The target is the flagellar FliJ protein from Pseudochelatococcus.

Target sequence: MGDRLKKIERVVEVQRQLKRLTEWKLALLRRDEAGLRNAQQQLIGQLNDGSVHHGLFVGAMSRRLSRLSSEEEALRETGKALQARIVDESMRLKRTERLAQNMARDAEAHSERVGLERIVEAGVARKDDSLA

Starting nanobody (VHH) binder: QVQLAESGGGLVQPGGSLRLSCSASGGFAGVFSVGWYRQAPGKQRELVASILMSASGGTNYADSVKGRFTISRDNVEKRVYLEMNNLKPEDTAVYYCNADPANVDYWGQGTQVTVSS

Modelled complex:
């Protein structure tokens, strides 16, 4: 019975590590997404300032803006998949943690009952000795 | 769908170095992140290092390998590497490459690393 509890506790630790990894991936994806957004804002600002005087530069900047927008959308979709995975991993982790808690509680209750039975048996033996 | 191949494992003395390599059929197109995991006999598979395939190339390392291991990618050769330095007996394990396109994990068959005197 102690081996089964130790196995469940190991599963809990693995599930925690997987959830932390997915959270790390999402955090860095959000940073990359923000960087793409900032690059787009800077490019729009350059186009609006009129600092670009040649049509060739305007065309190239417009194509770059389109690519940045497409990349940001792709990261947003990946972020939705990672967020859904975090929800699933969190629910799975909570279920496994509750199982481990229940098993630990049952093992403690059993150990206490066995200990009380030994105390009662020892008390009966002492009473018998004292009647002598 | 994605087939991964690891190479570079072997037997090495403590303090030695190895470089693991991971390749994917068709390259890493559509793969969001690549990671190296390891599993010693009787133990759980654990993360060693992970790299994002985005332009930032963000990396993450297990505490036990920080400063000794380096994950990197080569876009020309379409490979991901794990450079392992100052190897210790506790690094002995089968090392697996993992490719994550955010929906389904793909795993290689693993390469054995043994650190023994």
């Amino acid at each position: 019975m102690g081996d089964r509890l130790k196995k469940i506790e190991r599963v809990v630790e693995v599930q925690r590590q997987l959830k932390r990894l997915t959270e790390w991936k999402l955090a860095l994806l959000r940073r990359d997404e923000a960087g793409l957004r900032n690059a787009q804002q800077q490019l729009i600002g350059q186009l609006n300032d009129g600092s670009v005087h040649h049509g060739l530069f305007v065309g190239a900047m417009s194509r770059r803006l389109s690519r940045l927008s497409s990349e940001e959308e792709a990261l947003r979709e990946t972020g939705k998949a990672l967020q859904a995975r975090i929800v699933d991993e969190s629910m799975r982790l909570k279920r496994t943690e509750r199982l481990a808690q229940n098993m630990a509680r049952d093992a403690e209750a059993h150990s206490e009952r066995v200990g009380l039975e030994r105390i009662v048996e020892a008390g009966v033996a002492r009473k018998d000795d004292s009647l002598a | 769908q994605v087939q991964l191949a690891e190479s570079g494992g072997g037997l090495v003395q403590p303090g030695g170095s190895l470089r693991l390599s991971c390749s994917a059929s068709g390259g890493f197109a559509g793969v969001f992140s690549v990671g190296w995991y390891r599993q010693a006999p009787g133990k759980q598979r654990e993360l060693v290092a992970s790299i994002l395939m985005s332009a930032s190339g963000g990396t993450n390392y297990a505490d036990s390998v920080k400063g000794r291991f380096t994950i990197s990618r080569d876009n020309v050769e379409k490979r991901v590497y794990l450079e392992m330095n100052n190897l210790k007996p506790e690094d002995t394990a089968v090392y697996y490459c993992n490719a994550d396109p955010a929906n389904v994990d793909y795993w290689g068959q693993g390469t054995q690393v043994t650190v023994s005197s």

Every structure and outcome here is a computed prediction, not a laboratory measurement.

## Variant 1: positions 33 and 105

Mutating the binder from S to N at position 33 and D to N at position 105 is predicted to weaken binding. In the starting design, which remains the parent, S33 in CDR1 hydrogen-bonds to target K25, while D105 in CDR3 only grazes target R85. The variant cannot be placed reliably on the target. Disturbing the hydrogen bond is a plausible cause, but either mutation could be responsible.

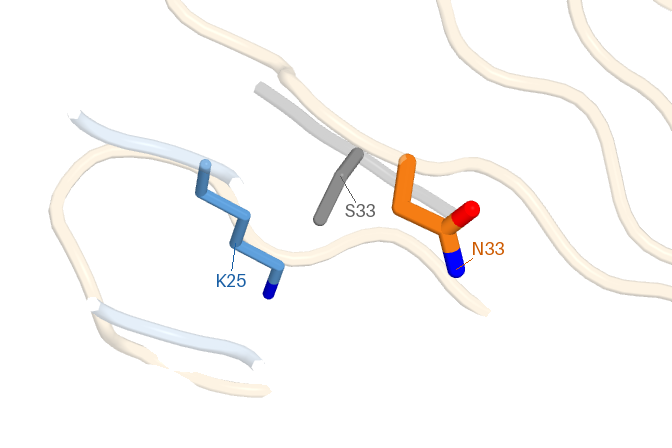
S to N at position 33 beside target K25, with the old side chain gray, the new one orange and the target blue. In every panel, a dashed line is a polar contact in that particular model; the description keeps to bonds found in a majority of the models.

## Variant 2: positions 54 and 59

With S to V at position 54 and T to S at position 59, the complex is expected to form about as readily, and the parent stays. In CDR2, valine gives up serine's hydrogen bond to target D32, but binder S56 gains a backbone hydrogen bond to that residue, which may compensate. Position 59 only brushes target W24 with either side chain.

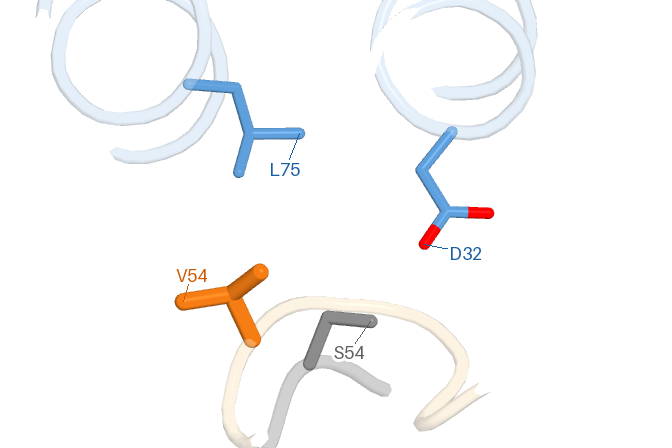
S to V at position 54, with target D32 and L75.

## Variant 3: position 32

Take F to Y at position 32: this variant is predicted to bind worse and is set aside. The parent's F32, in CDR1, rests against target K25, L29, T78 and L82. Tyrosine adds just a hydroxyl, yet no dependable binding arrangement emerges, so the contacts cannot explain the loss.

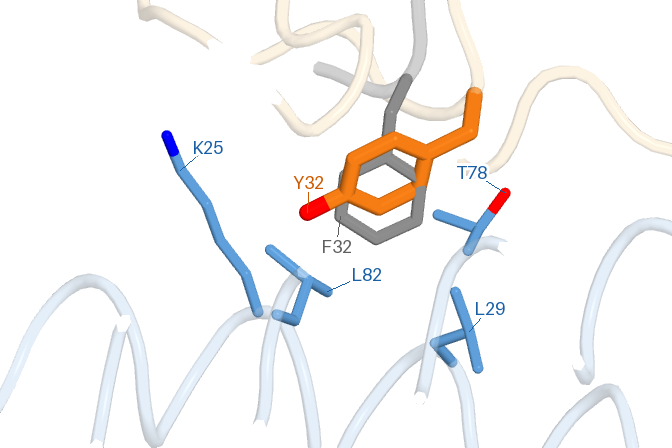
F to Y at position 32, with target K25, L29, T78 and L82.

## Variant 4: positions 52 and 100

In the variant with L to D at position 52 and D to H at position 100, the modelled interaction is weakened and its geometry uncertain. The parent, which is kept, presses L52 of CDR2 against target W24 and L28, while its D100 in CDR3 forms salt bridges with target K25 and R85. Putting a charge on a hydrophobic patch and removing one from a basic patch could both be costly.

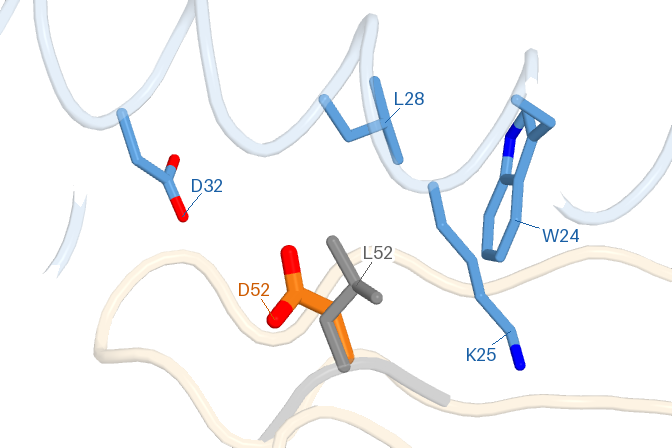
L to D at position 52, overlaid on the parent's pose, with target W24, K25, L28 and D32.

## Variant 5: position 100

With D to W at position 100, predicted affinity decreases, so the parent stands. Tryptophan is bulky and neutral and cannot reproduce aspartate's salt bridges to target K25 and R85. There is no trustworthy complex to inspect, but this single mutation suggests that the charge pairing matters.

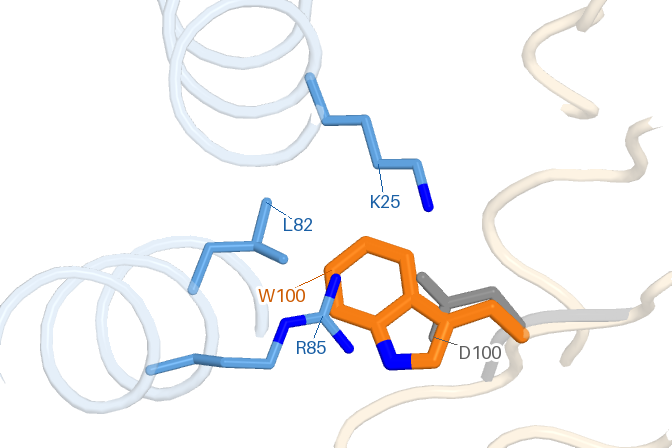
D to W at position 100, overlaid on the parent's pose, with target K25, L82 and R85.

## Variant 6: position 52

Changing L to A at position 52 is predicted to weaken binding, and the mutation is dropped. The binder's placement becomes uncertain. Alanine's methyl group is probably too short to cover target W24 and L28 as leucine does, so being nonpolar appears insufficient here without some bulk.

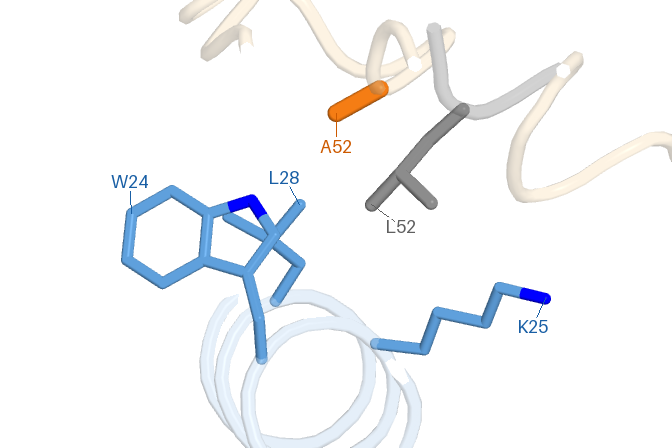
L to A at position 52, with target W24, K25 and L28.

## Variant 7: positions 32, 33 and 58

If the binder takes F to L at position 32, S to T at position 33 and G to M at position 58, its complex is expected to form less readily. These mutations alter the ring lying against the target, the hydrogen-bond partner of target K25, and a CDR2 glycine near target W24 and L28. Without a reliable structure the cause stays open, and the parent is retained.

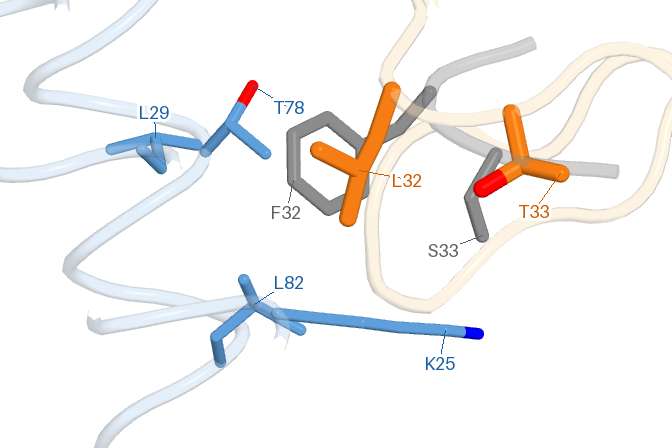
F to L at position 32 and S to T at position 33, with target K25, L29, T78 and L82.

## Variant 8: positions 32, 54 and 58

Now combine F to Y at position 32, S to T at position 54 and G to E at position 58: this variant is predicted to bind far better and becomes the parent. Binder Y32 hydrogen-bonds to the backbone of target L29 and lies against target L29, L75 and T78. Where glycine made little contact, E58 leans on target L28 and forms a salt bridge with target R31. Binder T54 loses serine's hydrogen bond to target D32.

Tyrosine alone is unfavorable in variant 3, so its value seems to depend on its companions. The new glutamate contacts may help seat the binder, but no single mutation can take the credit.

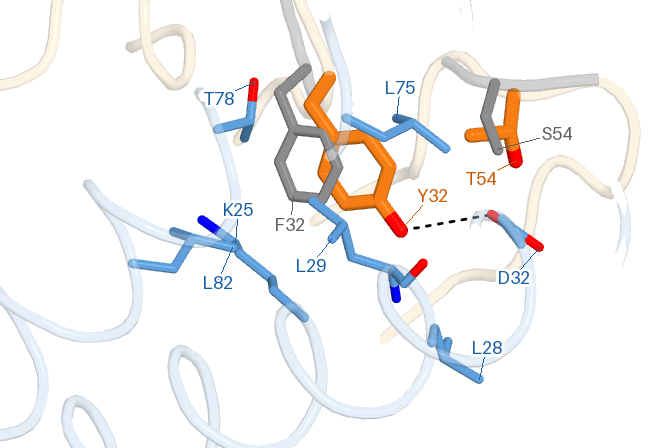
F to Y at position 32 and S to T at position 54, with target residues including L29, D32, L75 and T78.

## Variant 9: positions 32, 50 and 104

With Y to V at position 32, S to Q at position 50 and V to R at position 104, the computed interaction is greatly weakened, and the parent stays. Binder V32 keeps only the contact with target T78. Q50 in CDR2 settles against target L21 and W24, while position 104 still only skims target R85.

The binder gains hydrogen bonds to target D32 and packing against target L82, but its framework loses contacts with target R10, V11 and L21. The gains apparently cannot offset these losses and the missing ring.

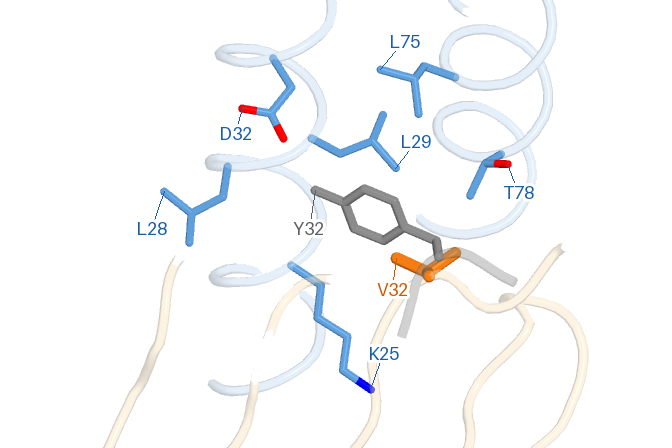
Y to V at position 32, with target residues including L29, L75 and T78.

## Variant 10: positions 33, 50 and 100

After S to Y at position 33, S to T at position 50 and D to G at position 100, predicted affinity falls sharply, and the variant is discarded. The parent's S33 and D100 both engage target K25, which its S50 hardly reaches. Glycine removes the charge and tyrosine may crowd the site, although no well-defined complex is available to confirm this.

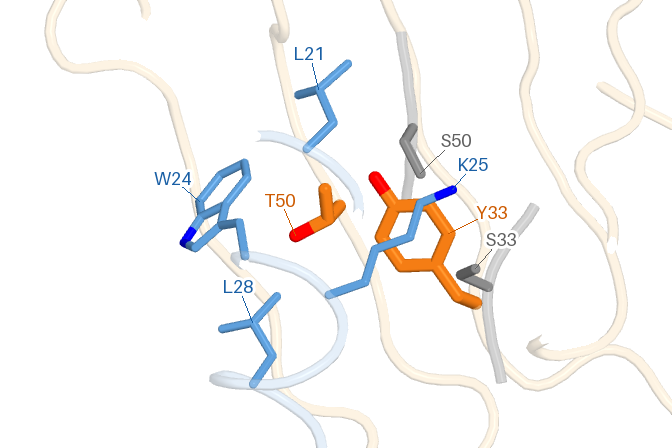
S to Y at position 33 and S to T at position 50, with target L21, W24, K25 and L28.

## Variant 11: position 102

Mutating A to G at position 102 is predicted to strengthen binding, giving a new parent. This CDR3 alanine has no consistent target contact, whereas glycine makes a backbone hydrogen bond to target R85, perhaps because it lets the loop bend more freely. Elsewhere, binder Y32 trades target L75 for L82, and binder E46 loses its salt bridge to target R10.

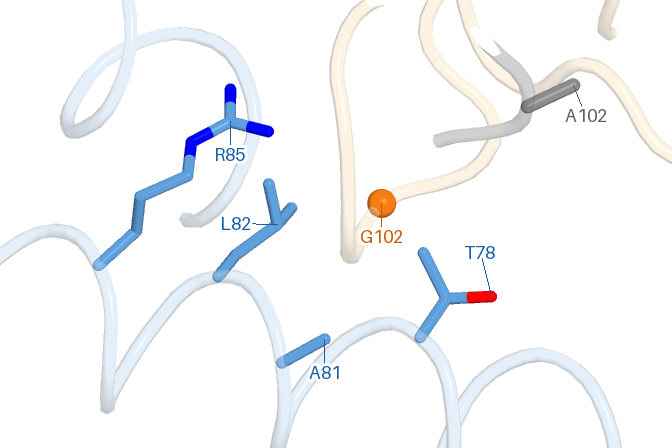
A to G at position 102, with the old binder overlaid on the new pose beside target T78, A81, L82 and R85.

## Variant 12: positions 50 and 52

If the binder undergoes S to V at position 50 and L to I at position 52, the complex is expected to form more readily. Both mutations are carried forward. Valine packs against target W24, which serine only brushes, and isoleucine preserves the contacts with target W24 and L28. Binder T54 gains a hydrogen bond to target D32, while binder N60 leaves target L21. Fuller nonpolar cover of the tryptophan is a likely reason for the pair's benefit.

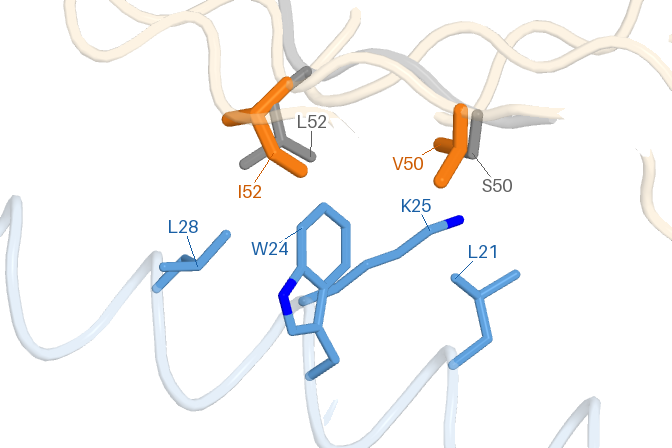
L to I at position 52 and S to V at position 50, with target L21, W24, K25 and L28.

## Variant 13: positions 32, 56 and 59

Consider Y to L at position 32, S to I at position 56 and T to L at position 59: predicted binding is worse, so the parent holds. Its Y32 hydrogen-bonds to the backbone of target K25 and L29 and packs broadly, whereas leucine lacks the hydroxyl and keeps only packing against target K25 and L82. Positions 56 and 59 stay peripheral. Binder S33 also stops packing against target K25, and binder D105 loses a salt bridge to target R85.

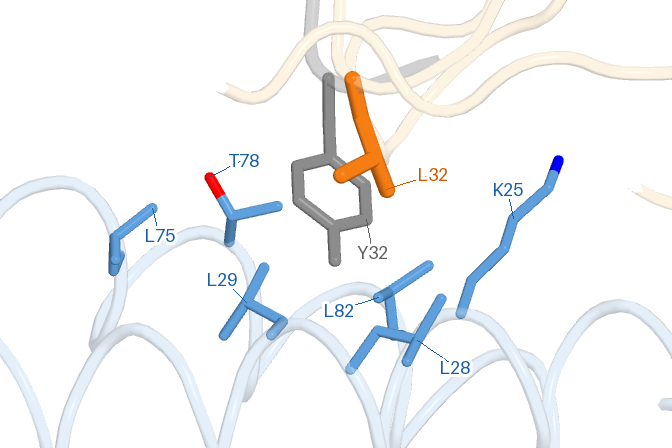
Y to L at position 32, with target residues including K25, L29 and L82.

## Variant 14: position 100

When D to W at position 100 is made in the current parent, the modelled interaction is weakened, and the mutation is again rejected. This time tryptophan can be seen lying against target T78, L82 and R85. The salt bridges are gone, and binder Y32 loses its hold on target K25 and T78. Added packing seems a poor substitute for charge pairing here.

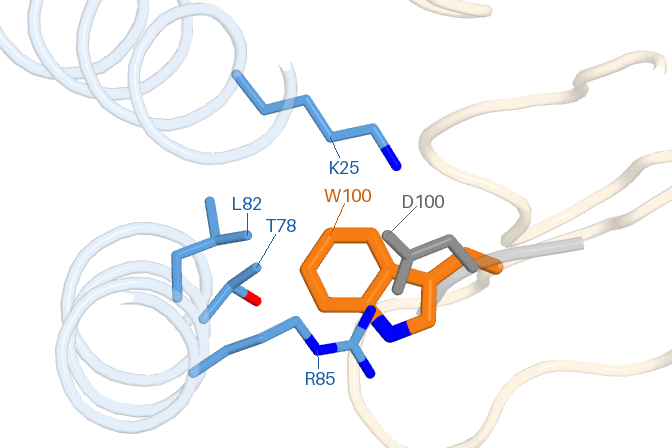
D to W at position 100, with target K25, T78, L82 and R85.

## Variant 15: position 55

With A to G at position 55, predicted affinity is roughly maintained, and the parent is unchanged. This CDR2 alanine has no stable target contact, and glycine only grazes target D32. Binder T54 loses its hydrogen bond to that aspartate, suggesting that the bond contributes little.

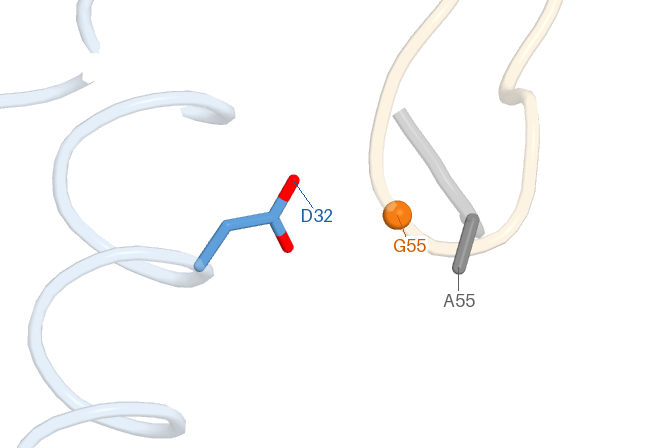
A to G at position 55, with target D32.

## Variant 16: positions 33 and 52

Together, S to T at position 33 and I to A at position 52 are predicted to weaken binding, and neither is kept. Threonine touches target K25 without serine's hydrogen bond. Alanine loses target W24 and scarcely reaches target L28, consistent with variant 6. Binder Y32 also exchanges its contacts with target K25 and T78 for target L28 and D32.

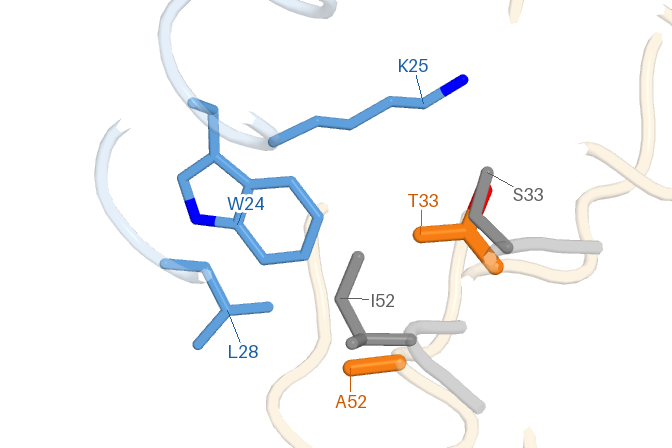
I to A at position 52 and S to T at position 33, with target W24, K25 and L28.

## Variant 17: positions 32, 50 and 100

Given Y to F at position 32, V to E at position 50 and D to W at position 100, the complex is expected to form far less readily. The mutations remove the hydroxyl available to the target backbone, put a charge where valine meets target W24, and take away the acidic partner of target K25 and R85. Any of these could contribute. No convincing placement emerges, and the parent remains.

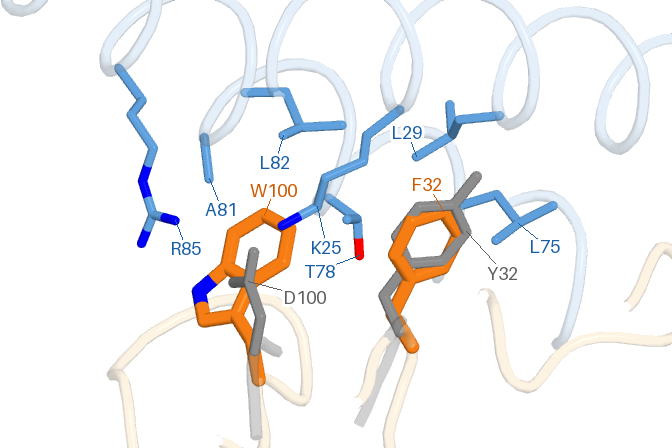
Y to F at position 32 and D to W at position 100, with target residues including K25, L29, L82 and R85.

## The resulting design

The best design is variant 12, predicted to bind far better than the start, with a confidently modelled interface on the target's helices. It carries F to Y at position 32, S to V at 50, L to I at 52, S to T at 54, G to E at 58 and A to G at 102.

Final sequence: QVQLAESGGGLVQPGGSLRLSCSASGGFAGVYSVGWYRQAPGKQRELVAVIIMTASGETNYADSVKGRFTISRDNVEKRVYLEMNNLKPEDTAVYYCNADPGNVDYWGQGTQVTVSS

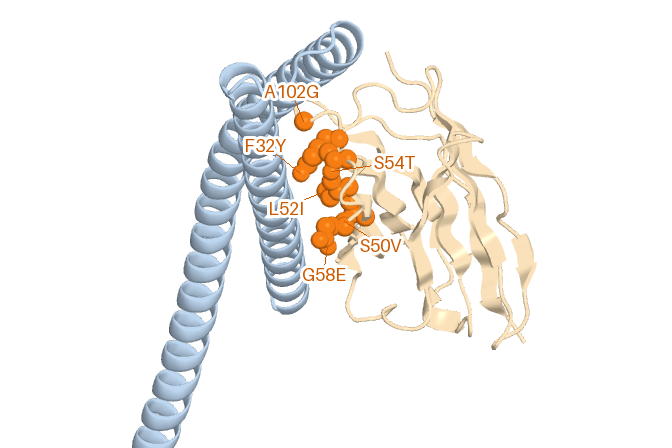
The whole final complex, with the target pale blue, the binder pale orange and side chains that differ from the start as orange spheres.

## What the predictions favor

The predictions favor an acidic side chain at binder position 100, paired with target K25 and R85. Around it, a small hydrogen-bonding serine at 33 meets the lysine, while glycine at 102 and aspartate at 105 can engage the arginine.

Target W24 and L28 are best served by branched nonpolar side chains, valine at 50 and isoleucine at 52, with binder E58 and N60 alongside. Position 32 favors a broadly packed aromatic ring, with tyrosine adding hydrogen bonds to the target backbone in designs that also carry T54 and E58. Framework Q44 and L47 extend the interface to target V11, V14 and L21.

The predictions argue against removing the charge at 100 or shrinking the side chain at 52. Combined mutations also warn, less directly, against acids at 50 or 52, larger residues at 33 and losing the ring at 32. Binder positions 54, 55 and 59 appear more tolerant of small changes.